The target is a DUF4406 domain-containing protein from Gammaproteobacteria.

Target sequence: MARISRHKKVYIAGPMSGMVGENRREFHLAADVQRELGHVVLNPATLPAGLSEPEYMSICMPMLMCCDMIYLLDGWEDSNGAKAEYALAKKLGLLIVYQEGTDHEIALIGLGGRL

Starting minibinder, the first baseline: SIEEEIKKLYKKMAIVVKDEEFREEIKELFGDDADEMLKNLFQVFYNVAKIFKKILPDDEELKELIERLEKLLKKYQ

Here is the predicted structure of the unmutated complex.
């Protein structure tokens, strides 16, 4: 008998560098949506500004490794940090979900919070 | 159990540490900064693995991970 896990630990990934301030809002909005779906969310936008990119990645890679799913915000392809997190997620076999196509369709189809 | 959770985490570390393609992708993305990023990541893995070794002193897979991390960290000196 197959068992389906409905609740994931979700890491939010997307562009932050060069978009300071405005894009933290997009991370928080995505995190709120994932929490409404019943997921536990690890959100790098909760980290303070002022970290170097190596310091940021040193914290965020372990955060991602604790997750089951990576949720990729629009524009992630333009972010070296998000691309690195994507590469790690692929190597670890995490569920990969894209903001642009999948969450939009899920919201239109399944308003009962089913994932 | 705590032991099962520790094993889950260090096995993920081992996957990352053994994967040369991942390191090459980081080098492509960050160029000259990649060595610092990888060194920082592997230093975190090493420090955590050493703590785990105190809890699981006879675990051979964990011992192997620590030894591999020591060799990798010398490379990034």
């Amino acid at each position: 008998m197959a068992r389906i896990s409905r609740h994931k630990k979700v890491y939010i990934a997307g562009p932050m560098s060069g978009m300071v301030g405005e894009n933290r809002r997009e991370f928080h909005l995505a995190a709120d949506v994932q929490r409404e779906l019943g997921h536990v969310v690890l959100n790098p936008a909760t980290l303070p500004a002022g970290l170097s990119e190596p310091e940021y990645m040193s914290i965020c890679m372990p955060m991602l490794m604790c997750c089951d799913m990576i949720y990729l915000l629009d524009g992630w392809e333009d972010s070296n940090g998000a691309k690195a997190e994507y590469a790690l997620a692929k190597k670890l076999g995490l569920l990969i979900v894209y903001q642009e196509g999948t969450d939009h369709e899920i919201a239109l189809i399944g308003l009962g919070g089913r994932l | 159990s705590i032991e099962e959770e520790i094993k889950k985490l260090y096995k993920k570390m081992a996957i990352v540490v053994k994967d040369e393609e991942f390191r090459e992708e980081i080098k492509e993305l960050f160029g000259d900064d990649a060595d610092e990023m990888l060194k920082n990541l592997f230093q975190v893995f090493y420090n955590v693995a050493k703590i785990f070794k105190k809890i699981l002193p006879d675990d051979e897979e964990l011992k192997e991970l620590i030894e591999r991390l020591e060799k990798l960290l010398k490379k990034y000196q």

Both the structures and the changes in binding described here were computed, not measured in a laboratory.

## Variant 1: positions 15 and 21

The first variant put glutamine in place of Ile15, on the binder's helix 1, and tryptophan in place of Glu21, on helix 2. The pair is expected to reduce affinity sharply, so the starting design remained the baseline. There, Ile15 rested against the target's Leu92, while Glu21 touched the target's Lys91 and formed a salt bridge with it. The variant's pose was too uncertain to show new contacts. A likely reason is that tryptophan carries no negative charge to pair with Lys91.

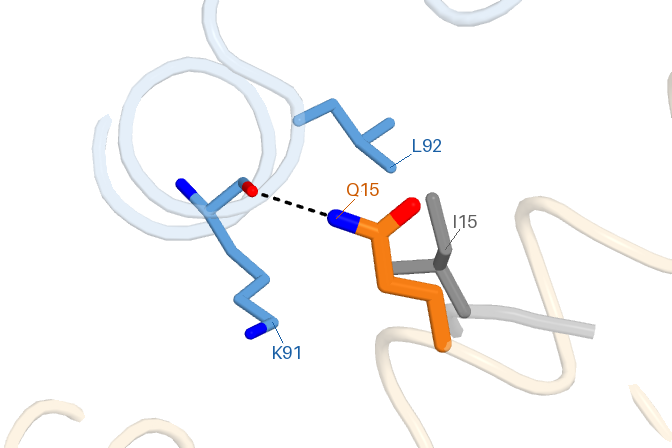
Close-up of glutamine in place of Ile15, with the old side chain gray, the new one orange, and target residues Lys91 and Leu92 blue. These views use one predicted model apiece and draw its polar contacts as dashes; some don't hold up in repeat predictions, and the text doesn't count them.

## Variant 2: positions 30 and 44

Next came histidine in place of Phe30, on helix 2, and proline in place of Val44, on helix 3. Predicted affinity fell, and the baseline was unchanged. Phe30 had covered the target's Glu53, Asn80 and Ala84; His30 kept the last two and met Lys83, but lost Glu53. Pro44 gained firmer contact with the target's Ser58. The whole pose moved, however, and binder residue Glu21 lost its salt bridge to Lys91, although Glu25 formed one with the target's Lys90. Histidine is smaller and more polar than phenylalanine, which may have made it a poorer cover here.

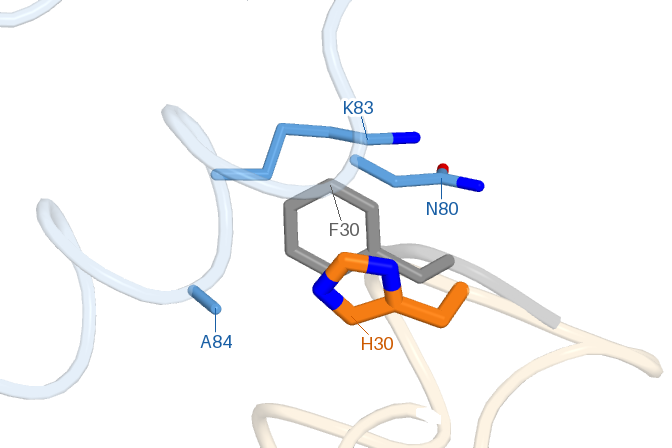
Close-up of histidine in place of Phe30, with the old binder laid onto the new pose and target residues Asn80, Lys83 and Ala84 drawn.

## Variant 3: positions 22 and 29

Two helix 2 mutations followed: lysine in place of Phe22 and glutamate in place of Leu29. This variant is expected to reduce affinity by a large margin, and it was not carried forward. In the baseline, Phe22 lay against the target's Met61, Ala87 and Leu88. Leu29 touched Lys83 and Ala84, and its backbone hydrogen-bonded to Asn80. The model offered no trustworthy view of the replacements. Presumably, a charged lysine suited the largely nonpolar surroundings of position 22 badly.

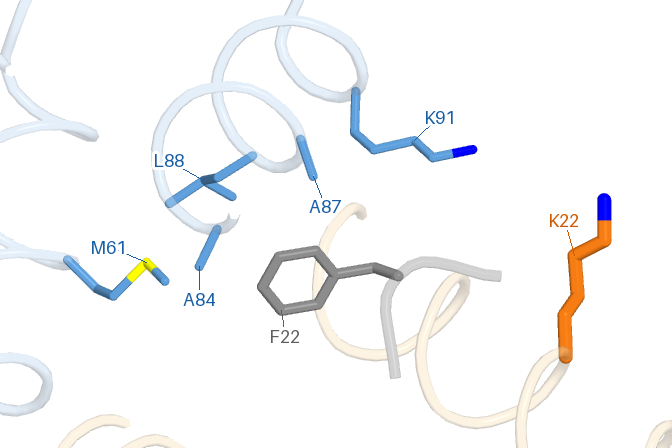
Close-up of lysine in place of Phe22, with the variant laid onto the earlier design's pose and target residues Met61, Ala84, Ala87, Leu88 and Lys91 drawn.

## Variant 4: positions 15, 29 and 30

This variant combined histidine in place of Ile15, lysine in place of Leu29 and tryptophan in place of Phe30. Predicted affinity fell steeply, leaving the baseline where it was. Ile15 had met the target's Leu92, Leu29 had sat beside Lys83 and Ala84, and Phe30 had covered Glu53, Asn80 and Ala84. Again the predicted pose was too unsure to say what replaced those contacts. One suspect is Lys29, whose positive charge would have sat near the target's own Lys83.

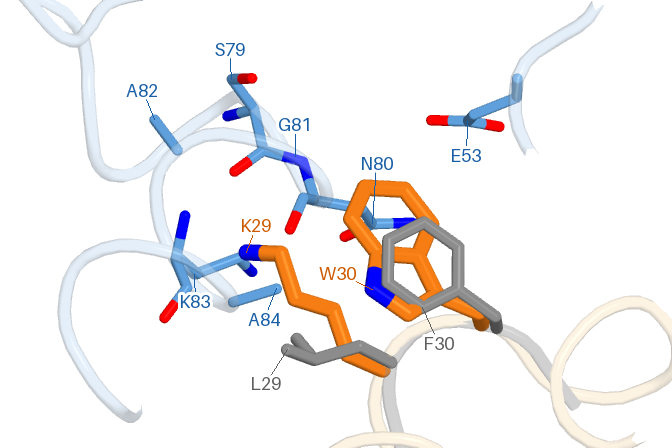
Close-up of tryptophan in place of Phe30 and lysine in place of Leu29, with the variant laid onto the earlier design's pose and target residues Glu53, Ser79, Asn80, Gly81, Ala82, Lys83 and Ala84 drawn.

## Variant 5: positions 12 and 37

Here methionine stood in place of Lys12, on helix 1, and phenylalanine in place of Met37, on helix 3. The variant is expected to reduce affinity, so the baseline stood. Lys12's side chain had hydrogen-bonded to the backbone of the target's Met65 while touching Met65 and Leu92. Met12 kept both touches but not the hydrogen bond. Phe37 exchanged Pro54 for Met61 and kept Met57, while the binder's Phe22 lost Met61. Perhaps Met12 gave up a polar contact without gaining any new one to compensate.

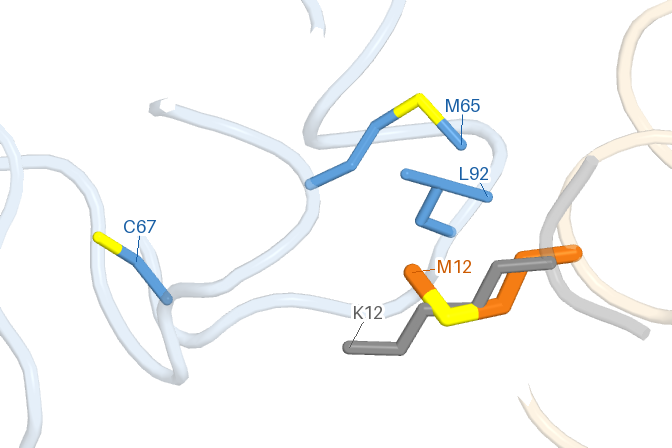
Close-up of methionine in place of Lys12, with target residues Met65, Cys67 and Leu92 drawn.

## Variant 6: positions 19 and 44

The next variant carried lysine in place of Asp19, in the loop between helices 1 and 2, and alanine in place of Val44, on helix 3. Predicted affinity dropped, and the baseline did not change. Asp19 had formed a salt bridge with the target's Lys91; Lys19 held no lasting contact. Val44 had only grazed Ser58 and Pro62, and Ala44 lost even that. New touches from binder residues Val16 to Leu92 and Asp33 to Pro54 did not rescue the prediction. The probable problem at position 19 is charge: lysine and Lys91 repel.

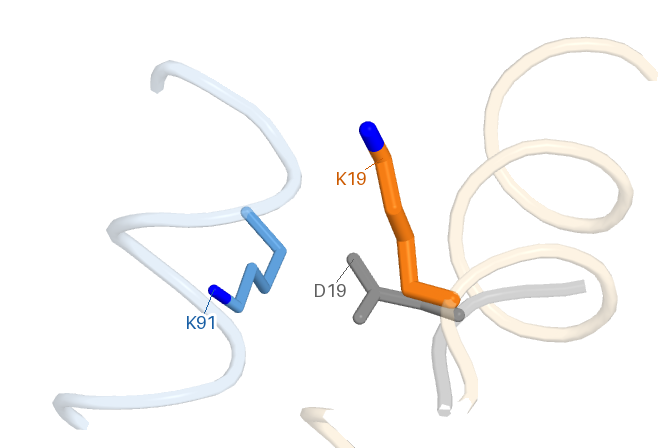
Close-up of lysine in place of Asp19, with target residue Lys91 drawn.

## Variant 7: positions 16 and 37

Leucine in place of Val16, on helix 1, was paired with isoleucine in place of Met37, on helix 3. This variant is expected to enhance affinity, and it became the new baseline. Val16 had met only the target's Leu88, whereas Leu16 reached Met65, Leu88 and Leu92. Ile37 held the same two partners as Met37, Pro54 and Met57. Elsewhere, the binder's Phe22 gained Lys91, Phe30 gained Met57 and Asp33 gained Pro54. Leucine's larger nonpolar side chain probably helped, though the two mutations were never separated.

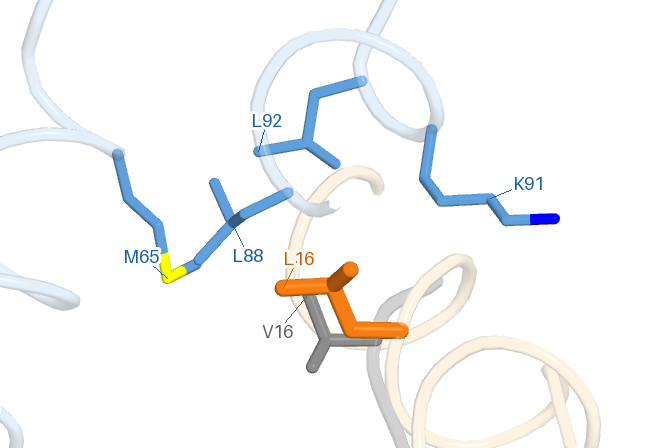
Close-up of leucine in place of Val16, with target residues Met65, Leu88, Lys91 and Leu92 drawn.

## Variant 8: positions 24, 25 and 44

Built on that baseline, this variant had lysine in place of Glu24 and isoleucine in place of Glu25, both on helix 2, plus histidine in place of Val44, on helix 3. Predicted affinity rose, and all three mutations were carried forward. Position 24 had no steady target contact before or after. Ile25 kept Glu25's place against the target's Ala87, and His44 gained contact with Pro62. The binder's Glu21 again touched Lys91, but Asn40 lost Ser58. Nonpolar isoleucine may simply have been a better match for Ala87 than charged glutamate.

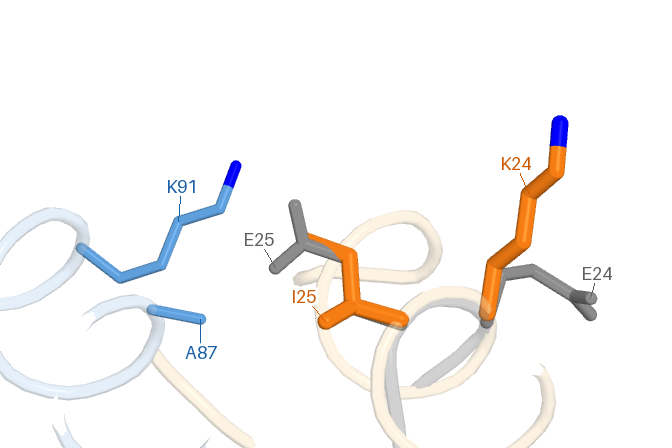
Close-up of isoleucine in place of Glu25 and lysine in place of Glu24, with target residues Ala87 and Lys91 drawn.

## Variant 9: positions 22, 29 and 37

Now methionine took the place of Phe22, phenylalanine that of Leu29, and valine that of Ile37. The trio is expected to reduce affinity greatly, so the baseline held. Met22 kept the target's Leu88 but lost Met61. Phe29 retained its backbone hydrogen bond to Asn80 and its contacts with Asn80, Lys83 and Ala84; Val37 also kept its partners, Pro54 and Met57. The neighboring Phe30, however, lost Asn80 and Ala84. Bulkier Phe29 may have crowded it, though a few contacts appeared elsewhere.

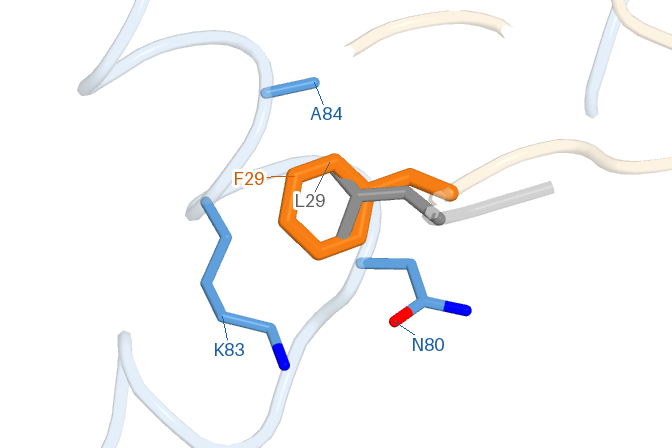
Close-up of phenylalanine in place of Leu29, with target residues Asn80, Lys83 and Ala84 drawn.

## Variant 10: positions 16 and 25

This variant placed valine in place of Leu16 and glutamate in place of Ile25, returning both positions to their starting residues. Predicted affinity fell, and the baseline stayed put. Leu16 had sat firmly against the target's Met65, Leu88 and Leu92; Val16 made only marginal contact with them. Glu25 likewise had just a faint touch on Ala87, and the binder's Glu21 lost its contact with Lys91. Shorter valine probably filled less of the space beside those three nonpolar residues.

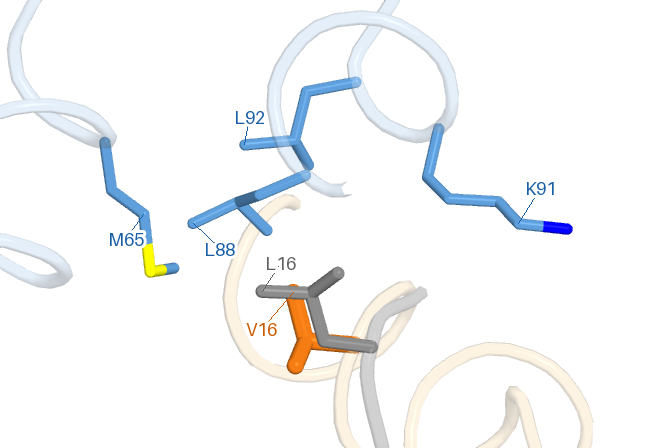
Close-up of valine in place of Leu16, with target residues Met65, Leu88, Lys91 and Leu92 drawn.

## Variant 11: positions 13, 29 and 41

Alanine in place of Met13, isoleucine in place of Leu29 and lysine in place of Leu41 came together here, one on each helix. The variant is expected to reduce affinity severely and was set aside. Met13 had only brushed the target's Met65, but Leu41 lay against Met61 and Pro62, and Leu29 held Asn80, Lys83 and Ala84. No reliable new contacts could be read. The charge on Lys41 would plausibly have been out of place beside Met61 and Pro62.

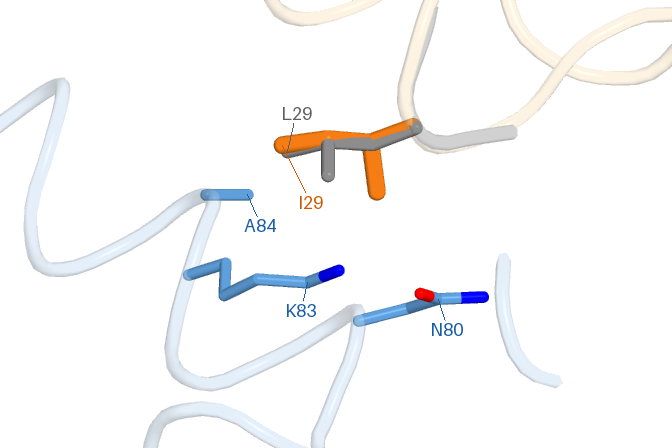
Close-up of isoleucine in place of Leu29, with target residues Asn80, Lys83 and Ala84 drawn.

## Variant 12: positions 13, 25 and 30

Valine in place of Met13 was joined by phenylalanine in place of Ile25 and lysine in place of Phe30. Predicted affinity fell heavily, with no change of baseline. Phe30 had by now covered the target's Glu53, Met57, Asn80 and Ala84, while Ile25 sat on Ala87. The variant's placement was again unclear. Lysine lacks phenylalanine's aromatic ring, a likely handicap at position 30, but the other two mutations may have contributed.

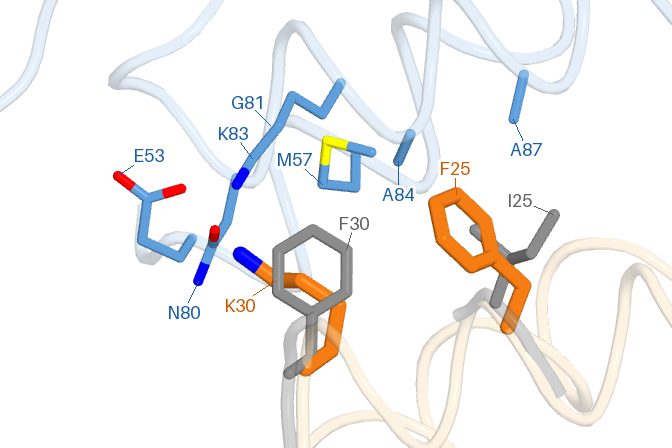
Close-up of lysine in place of Phe30 and phenylalanine in place of Ile25, with target residues Glu53, Met57, Asn80, Gly81, Lys83, Ala84 and Ala87 drawn.

## Variant 13: positions 19, 30 and 36

Tyrosine in place of Asp19, leucine in place of Phe30 and aspartate in place of Glu36 made up this variant. It is expected to reduce affinity substantially, and the baseline survived. Tyr19 still touched the target's Lys91 but had no salt bridge. Leu30 kept Asn80 and Ala84 while losing Glu53 and Met57, and Asp36 lost Pro54. New contacts from binder residues Ile15, Ile37 and Asn40 were not enough. Leucine's smaller, non-aromatic side chain may explain the reduced cover at position 30.

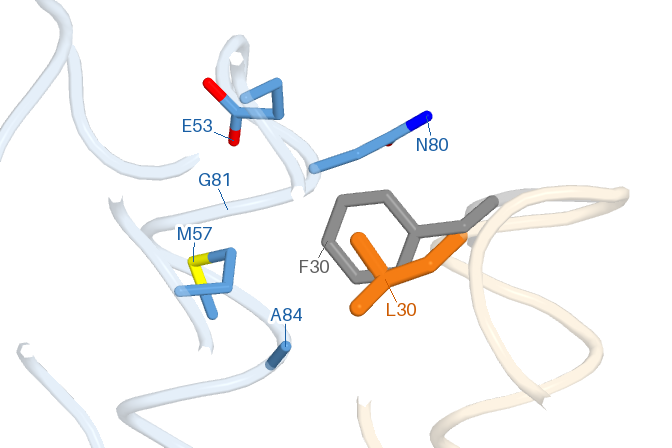
Close-up of leucine in place of Phe30, with target residues Glu53, Met57, Asn80, Gly81 and Ala84 drawn.

## Variant 14: positions 12, 30 and 37

The next set was isoleucine in place of Lys12, alanine in place of Phe30 and serine in place of Ile37. Predicted affinity fell by a wide margin, so nothing was carried forward. The baseline's Lys12 hydrogen-bonded to the backbone of the target's Met65, Phe30 covered four target residues, and Ile37 met Pro54 and Met57. What the replacements touched could not be settled. Alanine was probably too small to stand in for Phe30.

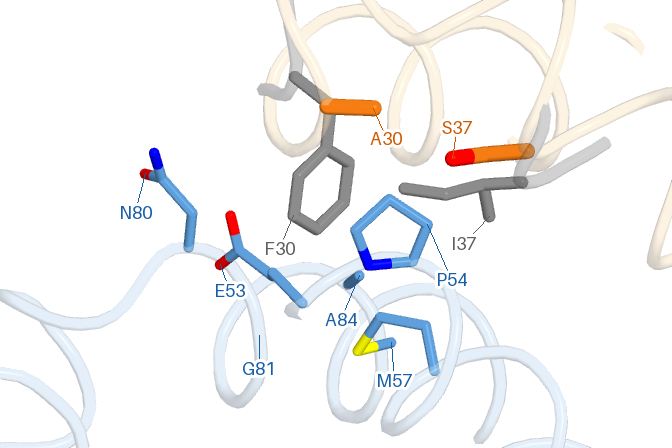
Close-up of alanine in place of Phe30 and serine in place of Ile37, with the variant laid onto the earlier design's pose and target residues Glu53, Pro54, Met57, Asn80, Gly81 and Ala84 drawn.

## Variant 15: positions 13, 29 and 33

Leucine in place of Met13, isoleucine in place of Leu29 and glutamate in place of Asp33 were combined. The variant is expected to reduce affinity, and the baseline remained. Leu13 actually made firmer contact with the target's Met65, and Glu33 kept Asp33's contact with Pro54. Ile29 still touched Asn80, Lys83 and Ala84, but its backbone hydrogen bond to Asn80 was gone. That loss may have mattered; the contacts offer no fuller explanation.

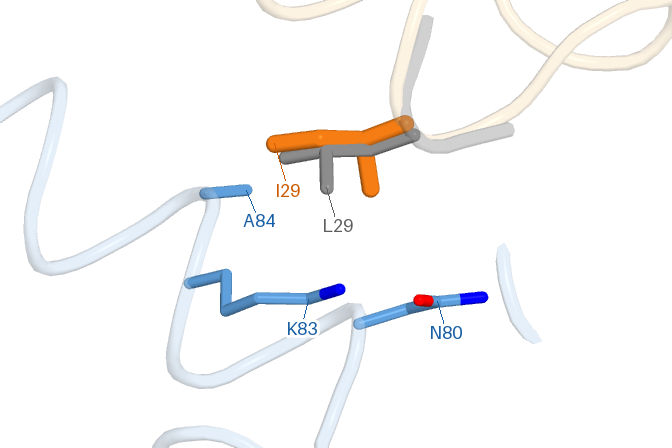
Close-up of isoleucine in place of Leu29, with target residues Asn80, Lys83 and Ala84 drawn.

## Variant 16: positions 12, 32 and 36

This variant had tyrosine in place of Lys12, lysine in place of Asp32, in the loop before helix 3, and isoleucine in place of Glu36, on helix 3. It is expected to enhance affinity, and it replaced the baseline. Tyr12 gave up Lys12's hydrogen bond to Met65 but touched both Leu92 and Leu94 of the target. Lys32 made no steady contact, and Ile36 barely reached Pro54. The binder's Lys8 also gained a salt bridge with Asp68. Tyrosine's aromatic ring plausibly suited the two leucines, though its share of the gain is unknown.

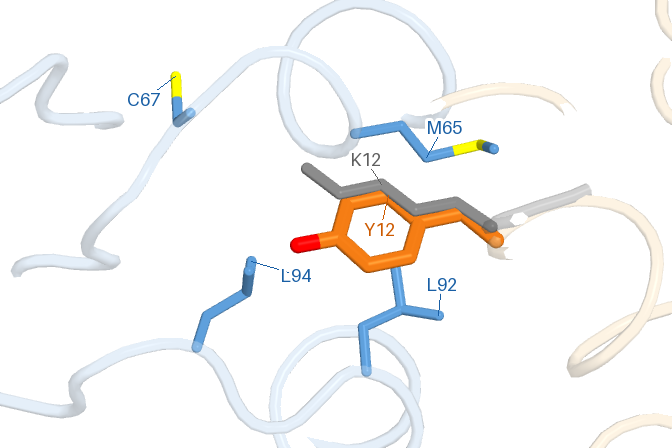
Close-up of tyrosine in place of Lys12, with target residues Met65, Cys67, Leu92 and Leu94 drawn.

## The final design

Variant 16 was the best design overall, with a predicted affinity far above that of the start.

Final sequence: SIEEEIKKLYKYMAILVKDEEFRKIIKELFGKDADIILKNLFQHFYNVAKIFKKILPDDEELKELIERLEKLLKKYQ

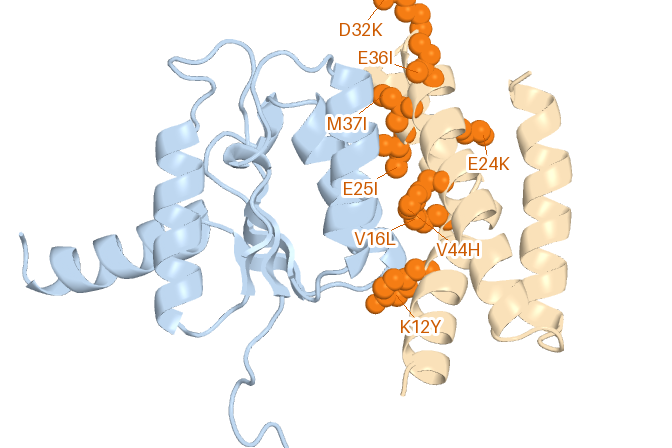
The whole final complex, with the target pale blue, the binder pale orange, and side chains that differ from the start shown as orange spheres.

## What this target wants from a binder

The predictions favor a nonpolar core with charges at its edge. Position 30 wants phenylalanine: histidine, tryptophan, leucine, lysine and alanine all came with losses. Position 29 favors leucine, beside Asn80, Lys83 and Ala84, and position 22 favors phenylalanine, near Met61 and Leu88. At position 16, leucine looks better than valine, a preference seen in both directions. Isoleucine is favored at 15, 25 and 37, and leucine at 41.

Around the edge, acids at 19 and 21 suit the target's Lys91, and Lys8 can pair with Asp68. Tyrosine at 12 and histidine at 44 arrived in improved designs.

What to avoid is charge in the nonpolar core, small or polar stand-ins for Phe30, and a positive charge facing Lys91. Extra bulk is no sure remedy either, as phenylalanine at 25, 29 or 37 accompanied losses. Since every variant carried several mutations, these remain preferences for whole combinations, not proven effects of single residues.